User: How does a binder grip a site where small glycines and alanines leave backbone exposed between hydrophobic and charged side chains? My target is a BolA/IbaG family iron-sulfur metabolism protein from Sphingomonadales.

Target: MTVAQEMETLLKGAFAPSKLEIINDSAKHSGHSGDDGSGESHFTIVIESEHFSGVSRLNRQRKINGALGDIPGQRVHALAIKASAPDE

Starting nanobody: EVQLVESGGGVVQPGGSLRLSCAASGFTISTYLLYWYRQAAGIERELIASINDFGDTFYVDSVKGRFTISRDNSENTMYLQMNSLRAEDTGLYYCASRDLSLDGPGRPRRYWGQGTLVTVSS

Predicted starting complex, target first:
């Protein structure tokens, strides 16, 4: 199971998103700070969920990081989060 | 003290059914993200089903349509109804919980049960 597949499963379970895309950006950062050579170091998450209605952008990031557990900072060096609610 | 205690595991024939329970104490499950994981011999523990604090359910493809996660907030207990069991469903089943509340200091806590064994064999 790849890191992206694991993240997808965790985010689907936590937020039942109406949109979810996990983009592997690792190749764009090869040979630079934070590159561990795994090909799984940098990701962008695009997620839309009703759970995010009325939730600030900062708290959306906190909820997403909480749902991902140890993956941010241990298995993934950098994680960009684009979280939205369906009515925005 | 926070505890999760699984029960309901056992030996069952292929095609049979089991209902697992996860009784929680020390916290109220209604506002928690709740999970079932399973671990077959020689394999990492895998998430198979979850129910969030909105009541939305999620299942991985290998169990979808056969397993149903539910919760009973009045009994502070989560359940997993397992139908049409197959040999590959054999393993230790763990319940887990995670508080994604933003009201507390520090990181969200995750709590694990001890596991209940399910064996599917003829």
């Amino acid at each position: 199971m790849t890191v992206a597949q694991e993240m997808e499963t965790l985010l689907k379970g936590a937020f039942a998103p109406s949109k979810l895309e996990i983009i592997n950006d690792s190749a764009k950062h090869s040979g630079h700070s934070g590159d561990d050579g795994s090909g799984e170091s940098h990701f962008t998450i695009v997620i839309e969920s009703e759970h995010f209605s009325g939730v600030s952008r900062l708290n959306r990031q906190r909820k997403i990081n909480g749902a991902l557990g140890d993956i941010p900072g241990q298995r993934v060096h950098a994680l960009a989060i684009k979280a939205s609610a369906p009515d925005e | 003290e926070v505890q999760l205690v699984e029960s309901g595991g056992g030996v069952v024939q292929p095609g049979g059914s089991l209902r697992l329970s996860c009784a929680a104490s020390g916290f109220t499950i209604s506002t928690y993200l709740l999970y079932w994981y399973r671990q077959a011999a020689g394999i990492e523990r895998e998430l198979i089903a979850s129910i969030n604090d909105f009541g939305d359910t999620f299942y991985v493809d290998s169990v979808k349509g056969r397993f149903t996660i539910s919760r009973d907030n009045s009994e502070n207990t989560m359940y997993l109804q397992m139908n049409s069991l197959r040999a590959e469903d054999t393993g230790l089943y763990y319940c887990a919980s995670r508080d994604l509340s933003l009201d507390g200091p520090g990181r969200p806590r995750r709590y694990w049960g001890q596991g209940t064994l399910v064996t599917v064999s003829s």

Expert: In principle, by covering the nonpolar patches and offering hydrogen bonds to the backbone. The structures and binding effects discussed here, however plausible, are computed rather than measured. Numbering runs sequentially along each chain, not by an antibody scheme.

User: Each trial alters the incumbent, the best nanobody so far. What does Gly104 to Thr in CDR3 do?

Expert: It is predicted to be harmless. Neither residue keeps steady contact with the target, and the starting design stays.

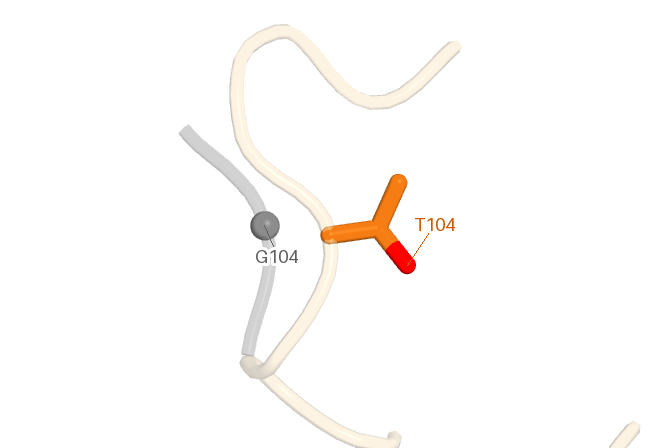
Gly104 to Thr, with no target residue near enough to draw; close-ups show old side chains gray, new ones orange and target residues blue. Dashes in these pictures mark polar contacts in a single prediction; a bond that most other predictions lack is treated as absent in the text.

User: Asp56 to Gln with Phe58 to Thr, in CDR2?

Expert: Predicted binding is reduced. Asp56 rests against target Ala16, and Phe58 covers target Thr9, Lys12 and Gly13. The variant cannot be placed reliably. Losing the broad ring may matter, but the swaps are not separated.

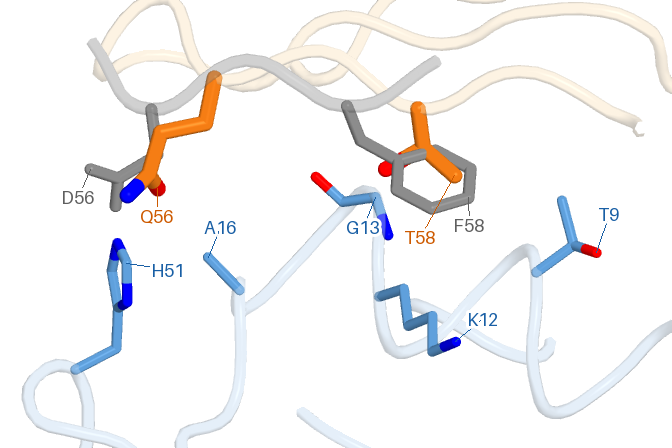
Asp56 to Gln and Phe58 to Thr, by target Thr9, Lys12, Gly13, Ala16 and His51.

User: Asp56 to Met alone?

Expert: This is predicted to be harmful. With Met replacing the Asp beside target Ala16, no dependable binding arrangement emerges. The spot may prefer a short carboxylate to a longer, greasy chain.

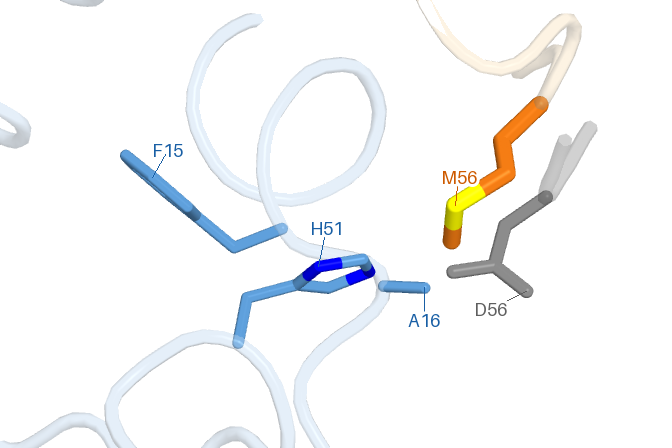
Asp56 to Met, near target Phe15, Ala16 and His51.

User: Arg98 to Ile, in CDR3?

Expert: Predicted binding is improved, making this the incumbent. Ile gives up Arg's hydrogen bond to the backbone of target Gly66 but still lies against that residue, while binder Arg110 gains a bond to the backbone of target Ala67. A compact side chain may leave Arg110 room to engage.

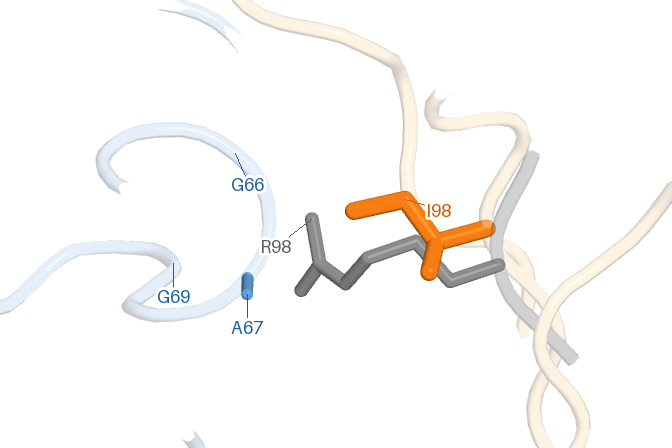
Arg98 to Ile, beside target Gly66, Ala67 and Gly69.

User: Leu102 to Gly with Gly104 to Thr, in the same loop?

Expert: The pair is predicted to be tolerated, but is not kept. Position 102 trades a faint touch on target Asn59 for one on Lys63, and 104 grazes target Arg62 either way. Binder Arg110 adds a hydrogen bond to target Gly66's backbone, without evident benefit.

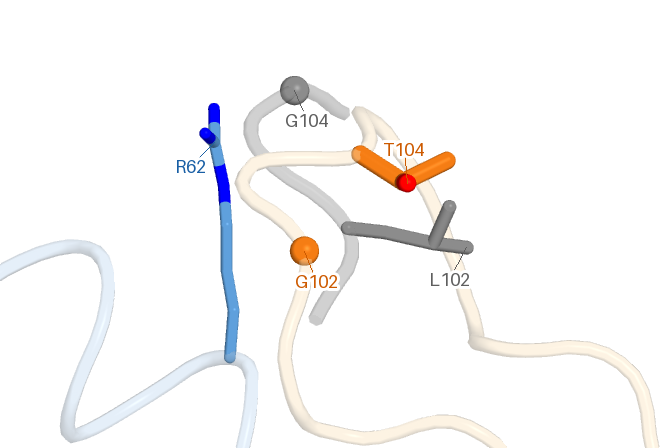
Leu102 to Gly and Gly104 to Thr, near target Arg62.

User: Asn52 to Ser in CDR2, plus Asp103 to Asn and Gly104 to Ala in CDR3?

Expert: Together they are predicted to be damaging. Asn52 hydrogen-bonds to the backbone of target Ala14, whereas the shorter Ser only brushes target Ala14 and His51. Positions 103 and 104 have marginal contact at most, so the lost bond is a plausible, though unisolated, cause.

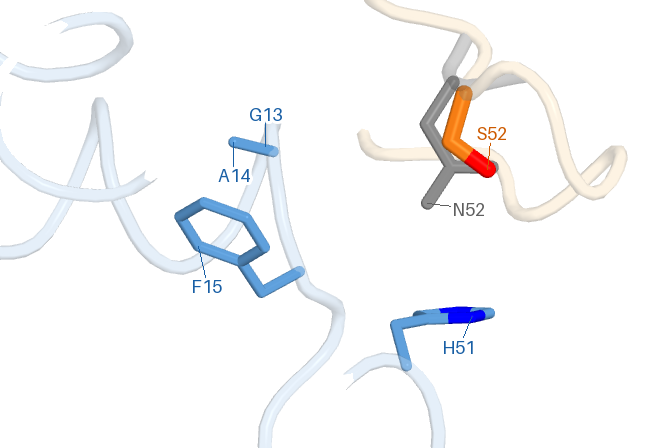
Asn52 to Ser, by target Gly13, Ala14, Phe15 and His51.

User: Asp56 to Ser with Arg110 to Asp?

Expert: Predicted binding is sharply reduced. In the incumbent, Asp56 hydrogen-bonds to target His51 and Arg110 to target Ala67's backbone; the variant has no trustworthy placement. An Asp side chain cannot donate to a backbone carbonyl as Arg can, though either swap could be responsible.

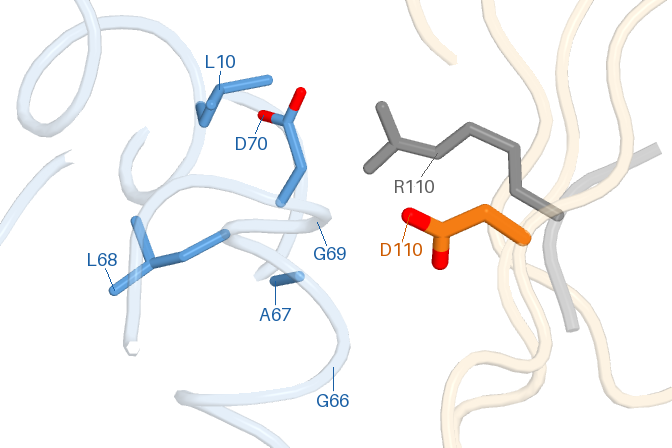
Arg110 to Asp, near target Leu10, Gly66, Ala67 and Leu68.

User: Leu102 to Gly by itself?

Expert: Predicted binding is unchanged, and so is the incumbent. Leu only skims target Asn59, and Gly skims Lys63, suggesting the side chain contributes little here.

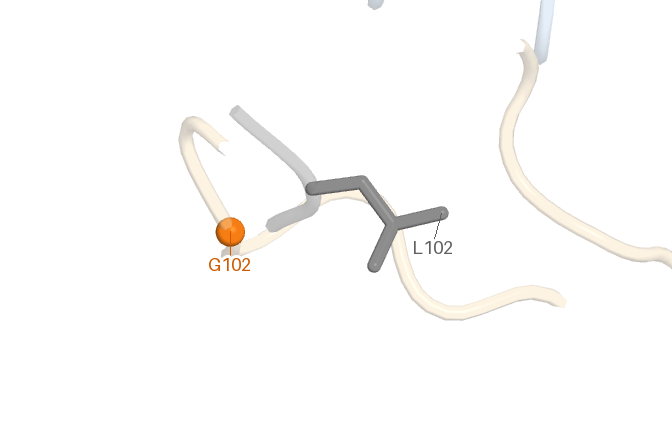
Leu102 to Gly, with no target residue close enough to show.

User: Phe58 to Trp?

Expert: The swap is predicted to be harmful. Both rings cover target Thr9, Lys12 and Gly13, so the contacts do not explain it. Perhaps the bulkier indole fits this helix less comfortably.

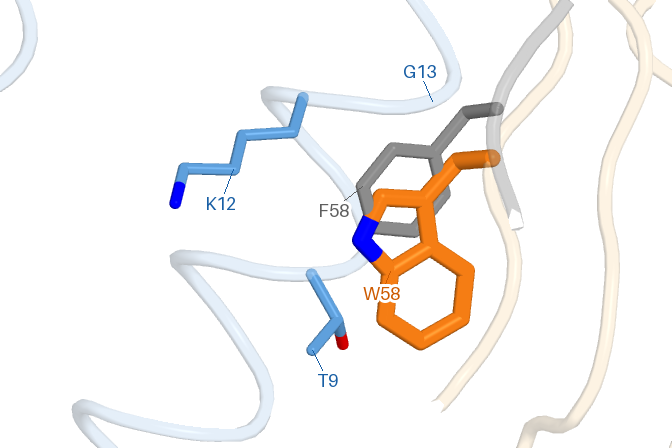
Phe58 to Trp, against target Thr9, Lys12 and Gly13.

User: Ile98 to Ser, Leu100 to Asp and Asp103 to Pro, all in CDR3?

Expert: These are predicted to be severely damaging. Ile98 meets target Gly66, while Leu100 nestles against target Phe15, Gly66 and Ala67 and bonds through its backbone to target Lys63. Asp103 hardly reaches target Arg62. The variant's position is uncertain. Charge on a nonpolar patch is a likely cost, but shrinking 98 or stiffening the loop could contribute.

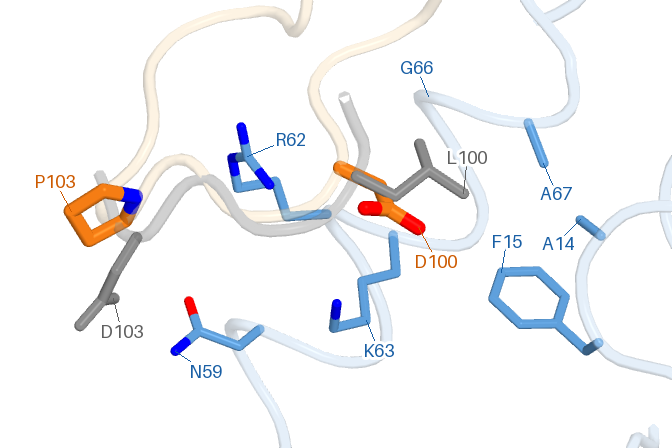
Leu100 to Asp and Asp103 to Pro, near target Phe15, Arg62, Lys63, Gly66 and Ala67.

User: Phe54 to Lys and Phe58 to Lys in CDR2, with Ile98 to Arg?

Expert: Predicted binding is greatly reduced, and no reliable complex emerges. The rings covering target His51 and the Thr9, Lys12 and Gly13 patch become flexible cations, probably poor substitutes. The earlier helpful swap beside target Gly66 is also undone, so blame cannot be assigned singly.

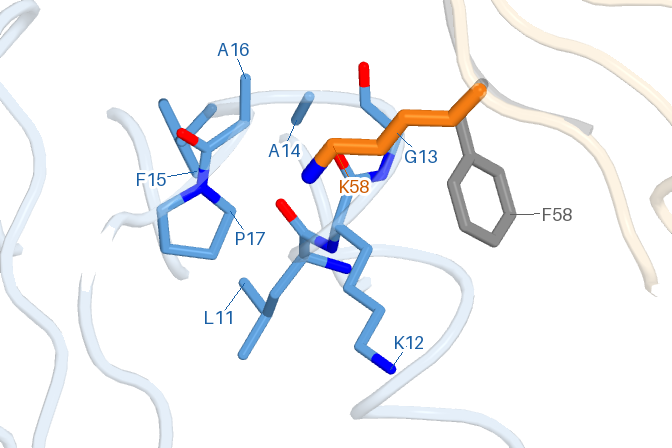
Phe58 to Lys, with the variant laid onto the earlier design's pose, near target Lys12, Gly13 and Ala16.

User: Leu34 to Ile in CDR1 with Arg107 to Gly in CDR3?

Expert: The pair is predicted to be advantageous, and both carry forward. Position 34 has no steady target contact either way, and 107 shifts from grazing target Gly69 to grazing Arg62. Elsewhere, binder Tyr35 and Arg110 gain hydrogen bonds to the backbones of target Leu10 and Gly66, respectively, although binder Glu44 nears the like-charged target Glu6. The benefit may come indirectly from reseating the binder, through either swap or both.

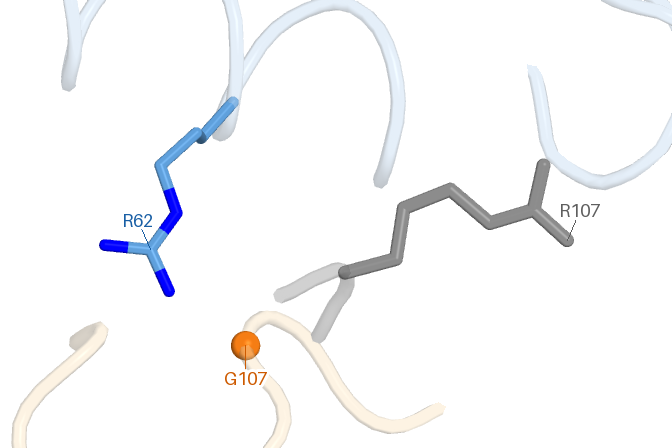
Arg107 to Gly near target Arg62, with the old binder laid onto the new pose.

User: Asp53 to Glu in CDR2, with Leu102 to Gly and Gly104 to Thr?

Expert: This is predicted to be helpful, and all three join the incumbent. The contacts do not say why: 53 and 104 have no steady partner before or after, and 102 loses the hold it now has on target Asn59, Arg62 and Lys63. The two CDR3 swaps are neutral on an earlier incumbent, but that different background prevents crediting Glu53 alone.

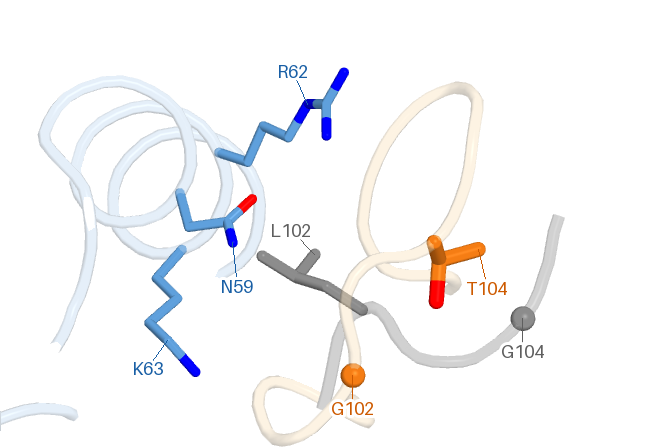
Leu102 to Gly and Gly104 to Thr, by target Asn59, Arg62 and Lys63.

User: Asp103 to Ala?

Expert: It is predicted to be harmless, and is not adopted. Only glancing contacts with target Asn59 and Arg62 disappear, so this carboxylate seems dispensable.

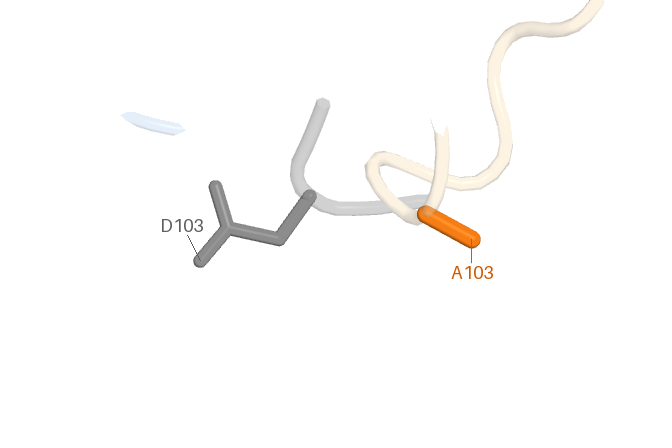
Asp103 to Ala, with the old binder laid onto the new pose and no target residue near enough to draw.

User: Ser50 to Tyr and Phe54 to Leu in CDR2, with Pro108 to His in CDR3?

Expert: Predicted binding is reduced. Where Ser only brushes target Gly13, Tyr50 lies against Thr9 and Gly13 and hydrogen-bonds to their backbones, and binder residues 52, 98 and 102 gain contacts too. However, Leu54 loses target His51, and His108 keeps target Arg62 but exchanges Gly66 for Lys63. Binder Tyr35 and Leu47 also let go of target Leu10 and Thr9. The new contacts may displace more valuable ones.

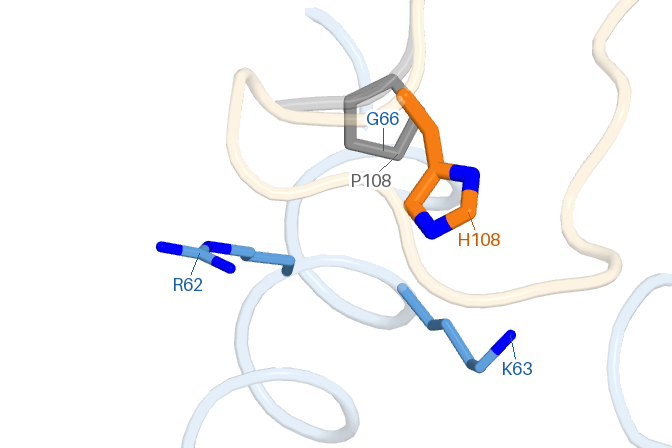
Pro108 to His, beside target Arg62, Lys63 and Gly66.

User: Phe58 to Glu?

Expert: This is predicted to be very harmful. Glu keeps contact with target Lys12 but leaves Thr9 and Gly13, and binder Asp56 loses its bond to target His51. New contacts from binder Asn52 to target Gly13 and binder Val60 to target Met1 do not compensate. Despite the nearby lysine, this patch appears to prefer a flat nonpolar face to an acid.

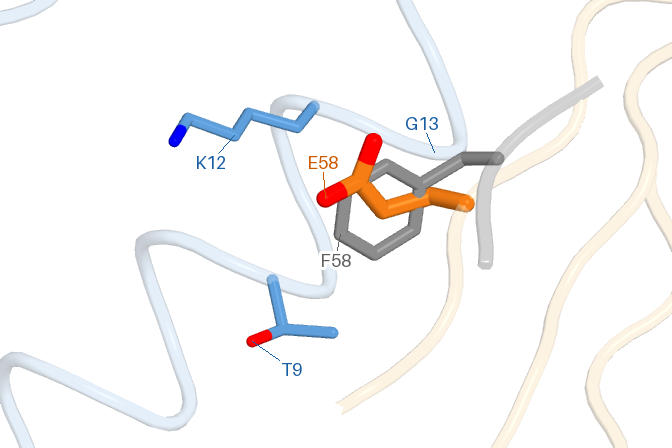
Phe58 to Glu, by target Thr9, Lys12 and Gly13.

User: Which design comes out best overall?

Expert: The one carrying Leu34 to Ile, Asp53 to Glu, Arg98 to Ile, Leu102 to Gly, Gly104 to Thr and Arg107 to Gly. Its predicted binding is greatly improved over the start, and its interface is modelled with confidence.

Final sequence: EVQLVESGGGVVQPGGSLRLSCAASGFTISTYLIYWYRQAAGIERELIASINEFGDTFYVDSVKGRFTISRDNSENTMYLQMNSLRAEDTGLYYCASIDLSGDTPGGPRRYWGQGTLVTVSS

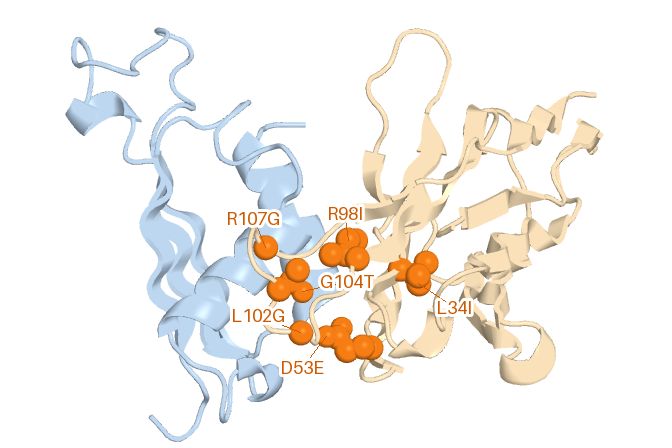
The whole final complex, target pale blue and binder pale orange, with side chains that differ from the start as orange spheres.

User: So what does this target want from a binder?

Expert: The predictions favor nonpolar cover combined with hydrogen bonds to exposed backbone. For cover, binder Phe58 lies over target Thr9, Lys12 and Gly13, Phe54 against target His51, and Leu100 by target Phe15 and Gly66, supported by binder Leu33, Leu47 and Pro108. For backbone bonds, the donors Tyr35, Asn52 and Arg110 reach target Leu10, Ala14 and the Gly66–Ala67 pair, respectively. The binder's short, acidic Asp56 bonds to target His51.

Single swaps give the firmest preferences: Phe over Trp or Glu at 58, Asp over Met at 56, and Ile over Arg at 98. The others rest on contacts and combined swaps. Binder positions 102 to 104 tolerate several changes. The predictions argue against putting charge on the hydrophobic contacts, shortening the hydrogen-bond donors, or adding bulk that gains new contacts at the expense of existing ones.